Student: The target is HigA, an addiction module antidote protein from Pararobbsia silviterrae, or possibly one domain of it. The site is a mostly helical surface with a loop near the N-terminus.

The target sequence is: MANSEFIHPGVIVRQHCLERFNLSVTEAAAALGVSRQALTNLLGGKASISPEMALRLDKAFGGGAETWLQRQLLHDLAKARLRLNELNGVRMVTEQQSSLF

The starting minibinder, of 84 residues, is: SMGEVMNYEELYELMREFDSGKRSKEDAIEILEKALEKTKAKLKELKEKLKNAEGEEYDAIFDEFWNVANFYSILEDALERVKQ

The predicted pose of the binder on its target:
């Protein structure tokens, strides 16, 4: 894959599900019960691992549905933190927000 | 240690320095490109180890591979942001 250097959770799917078992995209998509295009989008980072996809990955290839979702969550959160280092207008809410009097 | 891949804390500090103007665009790009190169080399190493691993060893290497792969993706996003 010419753009395999852009890493996202789909890279893990390729390694764990396709390369580990020597499957083509067509064969892996069949195992997951999804279209070839749906799997290609996931592998290319155009689609996230949804809860349904996590269940399919777990049933076909193992690894745990919750674990697949956690990998996606941690990826998304790390990306968000990169952008949100400069959060504006966000304040901590405390129990002691009363007036001076 | 020597040759270690950058971690998240170092990346976030670099981005804070860049965003505040304390670090030049050119310096940030150079640092990020070097980090990408080292991280890519680490991914290649881990991929080779996975070919010969089984059971618990496979699982441990796979977890490391995932963490490094995720970080590589974040480095790419950071570099793209700095270049804009």
């Amino acid at each position: 894959m010419a753009n395999s250097e852009f890493i996202h959770p789909g890279v893990i799917v390729r390694q764990h599900c396709l390369e580990r078992f020597n499957l083509s995209v067509t064969e892996a998509a069949a195992a997951l019960g999804v279209s070839r295009q749906a799997l290609t989008n996931l592998l290319g980072g155009k689609a996230s691992i949804s809860p349904e996809m996590a269940l399919r990955l777990d049933k076909a290839f193992g690894g745990g549905a919750e674990t697949w979702l956690q990998r996606q969550l941690l990826h998304d959160l790390a990306k968000a933190r990169l952008r949100l280092n400069e959060l504006n207008g966000v304040r901590m809410v405390t129990e002691q927000q009363s007036s001076l009097f | 240690s020597m040759g270690e891949v950058m971690n998240y804390e170092e990346l976030y500090e670099l981005m804070r320095e860049f965003d505040s103007g304390k670090r030049s665009k050119e310096d940030a790009i150079e640092i990020l490109e070097k980090a990408l190169e080292k991280t890519k080399a680490k991914l290649k190493e881990l991929k080779e180890k996975l070919k010969n691993a089984e059971g618990e060893e496979y699982d441990a290497i796979f977890d490391e591979f995932w963490n490094v792969a995720n970080f590589y993706s974040i480095l790419e996003d950071a570099l793209e942001r700095v270049k804009q």

How should I read the comparisons?

Tutor: All structures and outcomes here are predictions, with no measured affinities behind them. Each mutant is made from, and compared with, the best design so far, called the incumbent.

Student: What does Ser73Tyr do in binder helix 3?

Tutor: The starting design has no reliable placement on the target, so Ser73 has no assignable contacts. Predicted stability is essentially unchanged. The tyrosine mutant's placement is also uncertain, and the start remains the incumbent.

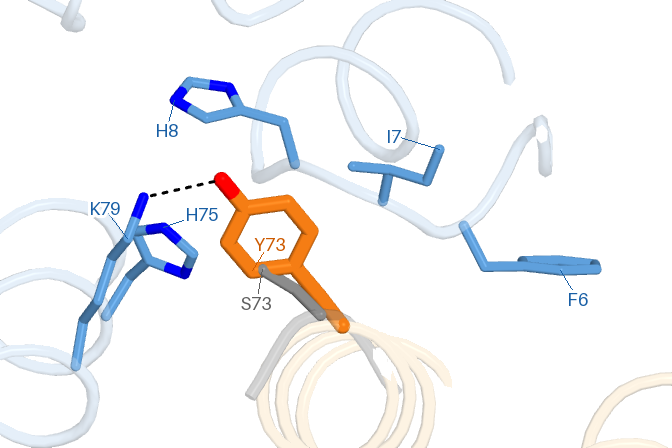
Ser73Tyr, with the old side chain gray, the new one orange, and target Phe6, Ile7, His8, His75 and Lys79 blue. Each close-up shows one of several predicted models, with close polar atoms joined by dashes; only those that persist from model to model count as bonds in the text.

Student: And Ile74Tyr, next door?

Tutor: Ile74's partners are likewise unknown. The mutation is predicted to destabilize the complex. Tyrosine is bulkier and more polar, but without a dependable pose the cause stays open.

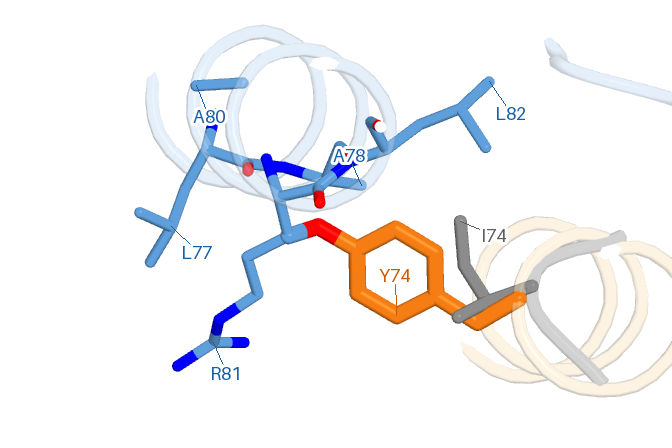
Ile74Tyr near target Ala78, Arg81 and Leu82, with the old binder laid onto the new pose.

Student: What about Phe62Ser, also in helix 3?

Tutor: Phe62 cannot be placed against the target either. Serine is predicted to destabilize the complex. The pose stays unresolved, so blaming the lost aromatic surface is only a guess.

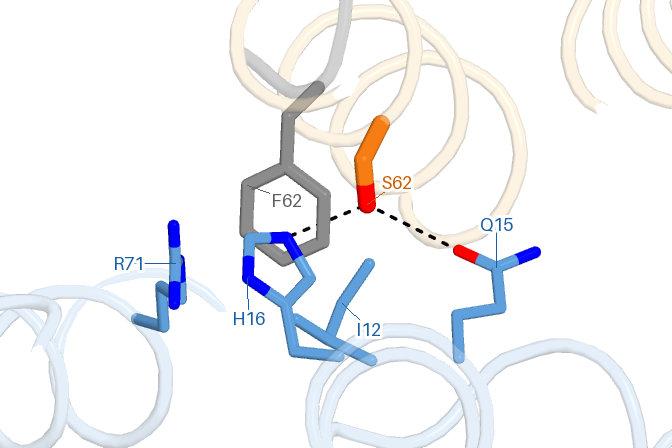
Phe62Ser with target Ile12, Gln15, His16 and Arg71.

Student: How does Met15Arg fare in binder helix 1?

Tutor: What Met15 touches is unclear, and the prediction is a less stable complex. A positive charge replaces a hydrophobic side chain, but no trustworthy contacts explain the result.

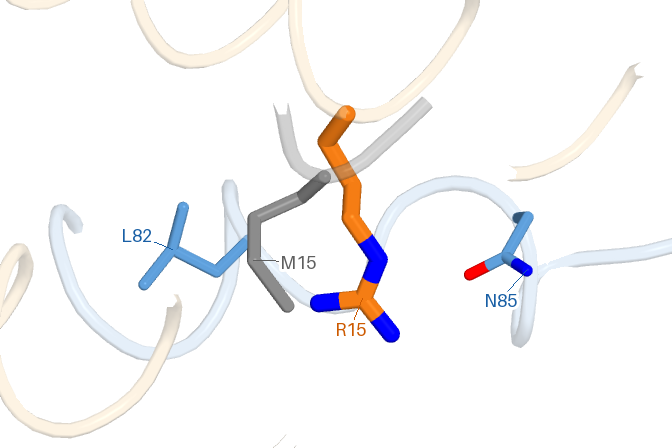
Met15Arg beside target Leu82 and Asn85.

Student: And Lys47Phe, in helix 2?

Tutor: Lys47 has no assignable partner at this stage. Phenylalanine is predicted to destabilize the complex. Losing the charge may matter, though this pose is too uncertain to tell.

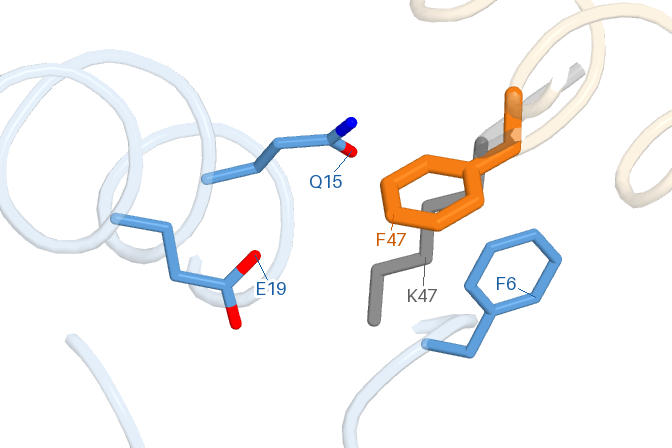
Lys47Phe with target Phe6, Gln15 and Glu19.

Student: What comes of Asp19Glu in binder helix 1?

Tutor: Asp19's contacts are undetermined, and predicted stability stays about level. Glutamate carries the same charge on a longer arm, and the docking remains unsettled. The start is still the incumbent.

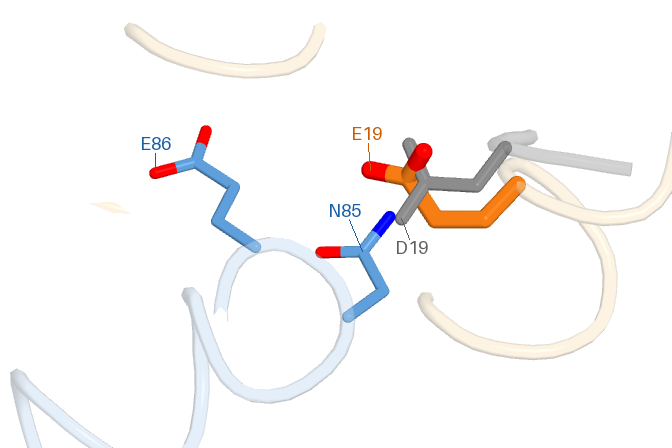
Asp19Glu near target Asn85 and Glu86.

Student: What about Arg81Ile in binder helix 3?

Tutor: The arginine has no reliable contacts. This mutation is predicted to stabilize the complex, and the mutant becomes the incumbent. There is now a credible pose, with Ile81 against target Leu82 and Arg83. Isoleucine probably suits the leucine and the hydrocarbon stem of Arg83, whose charge could repel another arginine.

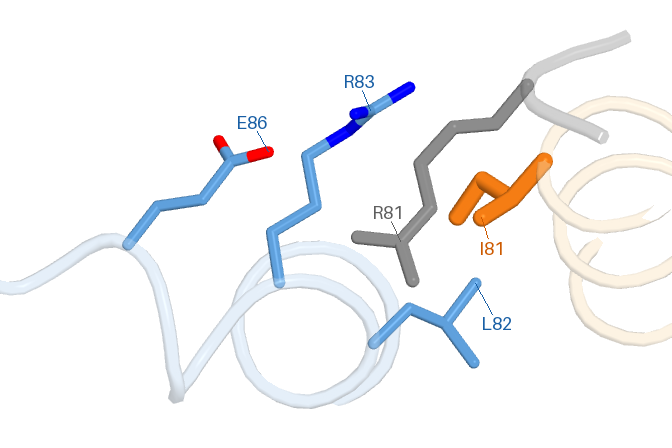
Arg81Ile with target Leu82, Arg83 and Glu86.

Student: And Tyr72His in the same helix?

Tutor: Tyr72 rests on target Phe6. The swap is predicted to be roughly neutral, so tyrosine stays. Histidine lies against target Ile7 instead, perhaps trading one loop contact for a comparable one.

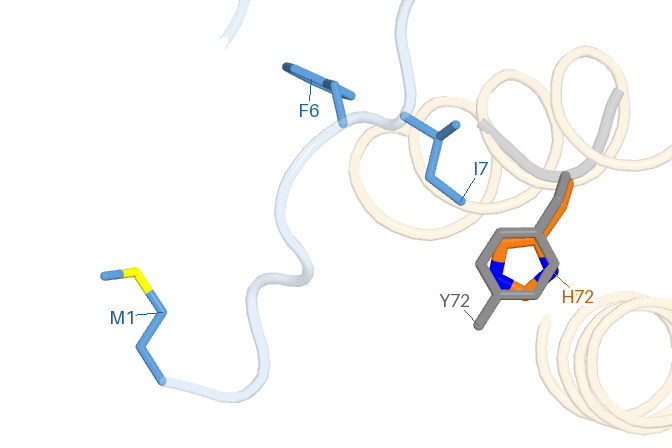
Tyr72His beside target Met1, Phe6 and Ile7.

Student: What does Ile81Val do?

Tutor: Ile81 meets target Leu82 and Arg83. Shortening it is predicted to destabilize the complex. The placement becomes uncertain again, suggesting that valine, though hydrophobic, lacks the reach this patch needs.

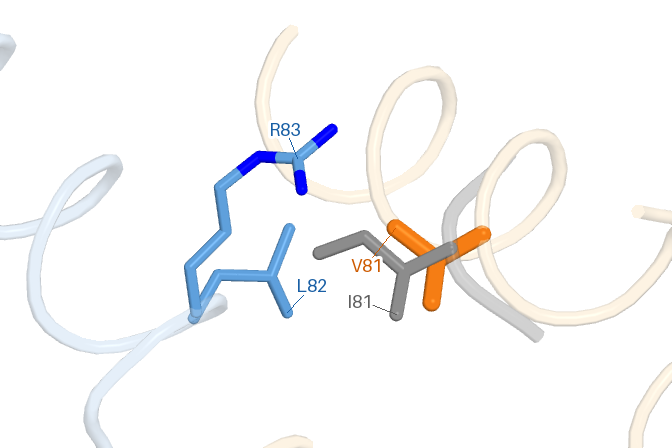
Ile81Val with target Leu82 and Arg83.

Student: How about Tyr8Leu in binder helix 1?

Tutor: Tyr8 leans on target Ala78. Leucine is predicted to stabilize the complex and joins Ile81 in the incumbent. It only grazes Ala78, but binder Trp66 gains packing with target Thr67 and Trp68, and the hydrogen bond to target His75 passes from binder Asn70 to Ser73. The benefit may come from the binder settling differently once the ring is gone.

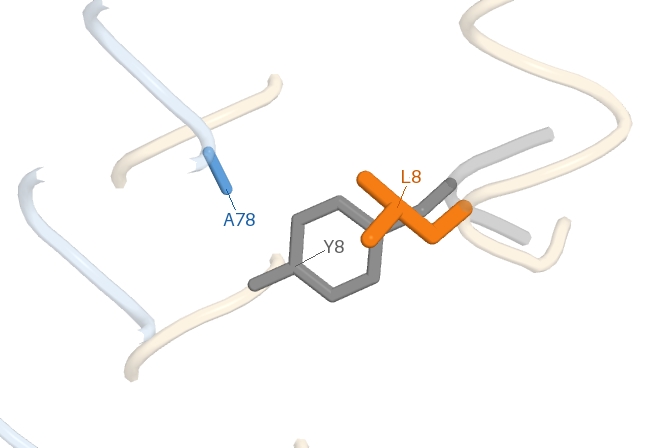
Tyr8Leu next to target Ala78.

Student: And Trp66Ser in helix 3?

Tutor: Trp66 contacts target Ile12, Thr67, Trp68 and Arg71. Serine is predicted to stabilize the complex greatly, and it is carried forward. Ser66 keeps only Arg71, but binder Phe62 now reaches target Trp68, binder Leu43 meets target Phe6, and binder Tyr58 hydrogen-bonds to target His16. Binder Tyr72 and Ser73 lose their packing with target Ile7 and His75, respectively. The tryptophan, for all its contacts, may have kept its neighbors from seating well.

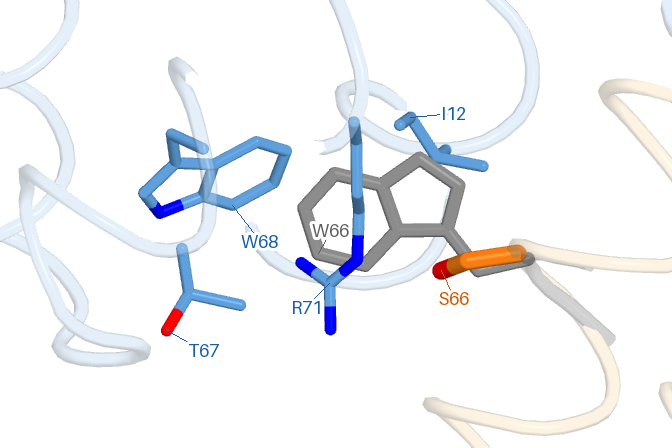
Trp66Ser with target Ile12, Thr67, Trp68 and Arg71.

Student: What happens with Tyr58Ser, earlier in that helix?

Tutor: Besides bonding to target His16, Tyr58 lies against target Arg20. The mutation is predicted to destabilize the complex severely. No dependable pose remains, probably because serine's hydroxyl cannot reach as far and the ring's packing is lost.

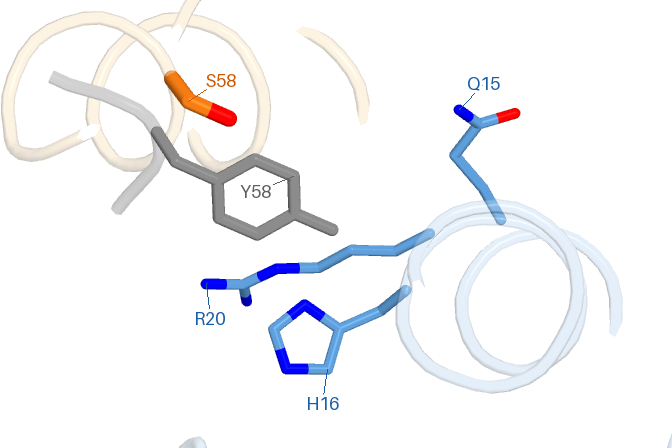
Tyr58Ser near target Gln15, His16 and Arg20.

Student: And Tyr58Leu?

Tutor: It replaces the same tyrosine, with its His16 bond and Arg20 packing. Strong destabilization is predicted here too. Leucine merely brushes Arg20. Binder Lys47 loses its links to target Gln15 and Glu19, and binder Tyr12 its hydrogen bond to the target Ala78 backbone, although binder Ser66 and Ser73 gain contacts. Together, these mutants suggest that position 58 needs both ring and hydroxyl.

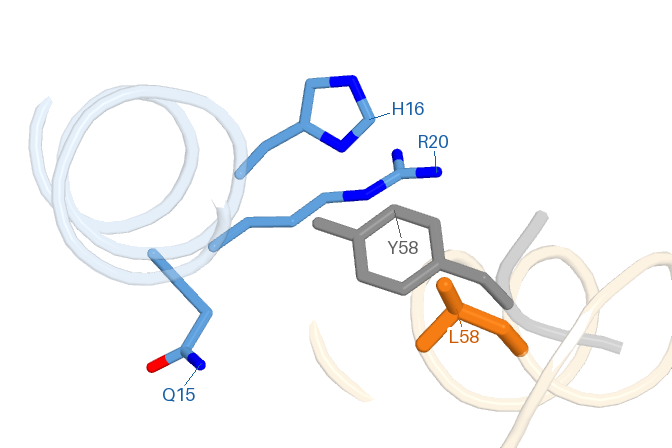
Tyr58Leu near target Gln15, His16 and Arg20.

Student: What about Ser66Met?

Tutor: Ser66 touches target Arg71. Methionine is predicted to destabilize the complex sharply. It adds packing with target Ile12, and binder Ser73 bonds to the target Ile7 backbone. However, binder Lys47 and Tyr58 lose their hydrogen bonds to target Gln15 and His16, and binder Leu8 leaves target Ala78. As with tryptophan, bulk here seems to buy local contact at the expense of the wider fit.

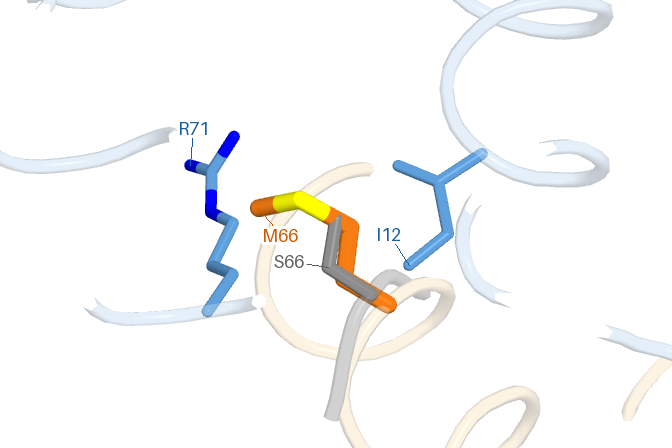
Ser66Met with target Ile12 and Arg71.

Student: How does Phe62Leu fare?

Tutor: In the incumbent, Phe62 nestles among target Ile12, Gln15, His16, Trp68 and Arg71. A less stable complex is predicted with leucine, which retains only Ile12 and His16. Binder Asn70 also loses its hydrogen bonds to target His8 and the Arg71 backbone, and gains such as binder Asp19 bonding to target Asn85 apparently fail to compensate. The broad ring probably bridges the target helices better.

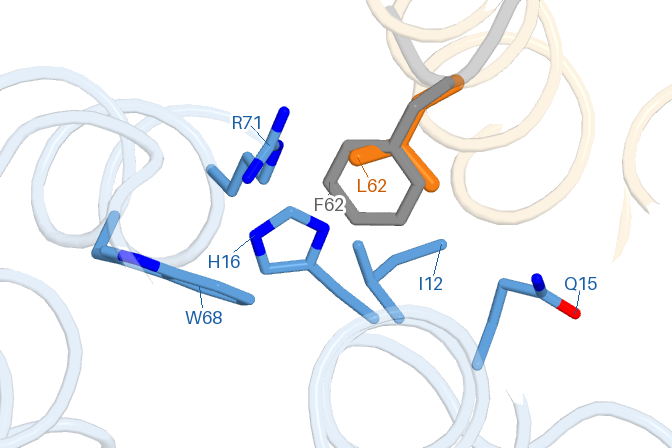
Phe62Leu among target Ile12, Gln15, His16, Trp68 and Arg71.

Student: And Leu43Met in helix 2?

Tutor: Leu43 sits against target Phe6. Methionine is predicted to leave stability about the same, so leucine is kept. Met43 touches both Phe6 and target Val11, and binder Tyr58 gains packing with target His16. Either hydrophobic side chain seems adequate, and the added contacts bring no clear benefit.

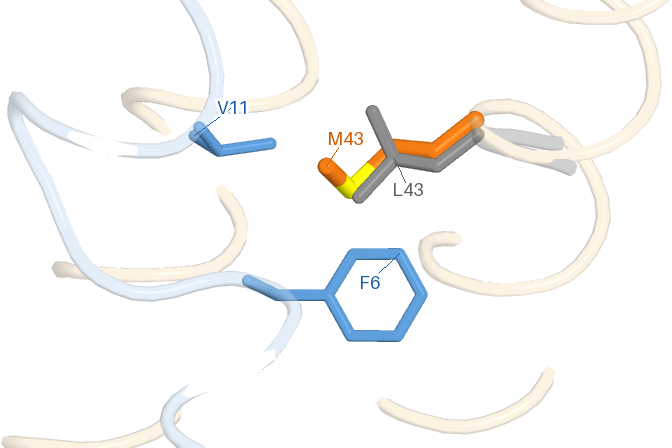
Leu43Met beside target Phe6 and Val11.

Student: What does its neighbor Lys44Phe do?

Tutor: Lys44 only skims target Phe6. The mutation is predicted to destabilize the complex. The new ring finds no lasting target partner. Binder Leu43 shifts from target Phe6 to Ile7, while binder Phe62 and Phe65 lose target Trp68 and Ile12, respectively. Despite new contacts at binder Lys40 and Ser66, the likely cost is disturbed hydrophobic packing.

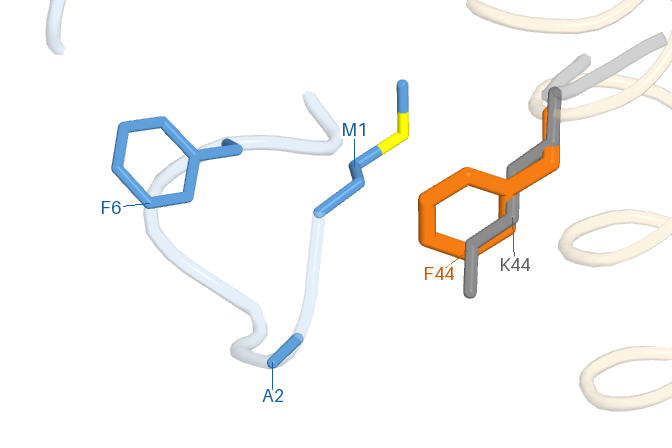
Lys44Phe with target Met1, Ala2 and Phe6.

Student: Which design is best overall?

Tutor: The incumbent carrying Arg81Ile, Tyr8Leu and Trp66Ser. It has a confidently modelled interface and is predicted to form a far more stable complex than the start.

Its sequence is: SMGEVMNLEELYELMREFDSGKRSKEDAIEILEKALEKTKAKLKELKEKLKNAEGEEYDAIFDEFSNVANFYSILEDALEIVKQ

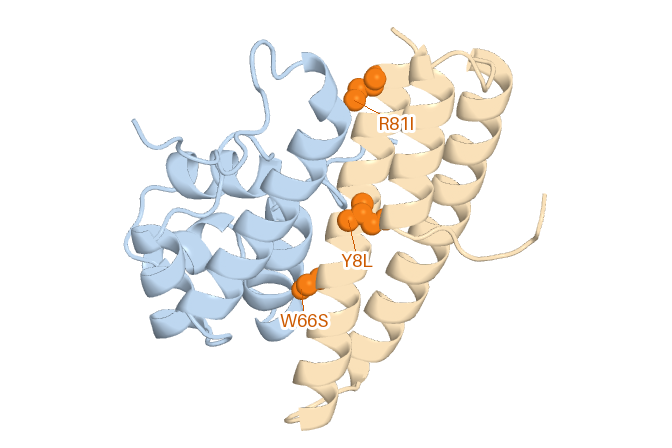
The final complex, with the target pale blue, the binder pale orange, and the changed side chains Leu8, Ser66 and Ile81 as orange spheres.

Student: So what does this target want from a binder?

Tutor: The predictions favor an interface carried mainly by binder helix 3. At one end they favor aromatics: Tyr58 to bond with target His16 and lie against Arg20, and Phe62 to fill the patch around target Ile12, His16 and Trp68. Position 66 does best with a small side chain, serine. At the other end, position 81 favors a hydrophobic residue with isoleucine's reach toward target Leu82 and Arg83. On the other helices, leucine is preferred to tyrosine at position 8, and leucine or methionine serves at 43.

The final model shows further support, less directly tested. Binder Leu11, Tyr12, Ile74 and Ala78 gather around target Leu82, and binder Phe65 covers target Val11 and Ile12. Binder Asn70 and Ser73 hydrogen-bond to target His8 and His75, while binder Lys47, Asp63 and Asp77 form salt bridges with target Glu19, Arg71 and Arg83, respectively.

The predictions argue against bulk at binder position 66, smaller side chains at 58, 62 or 81, and phenylalanine at 44. They favor side chains that let the whole interface fit, even when those side chains touch less of the target themselves.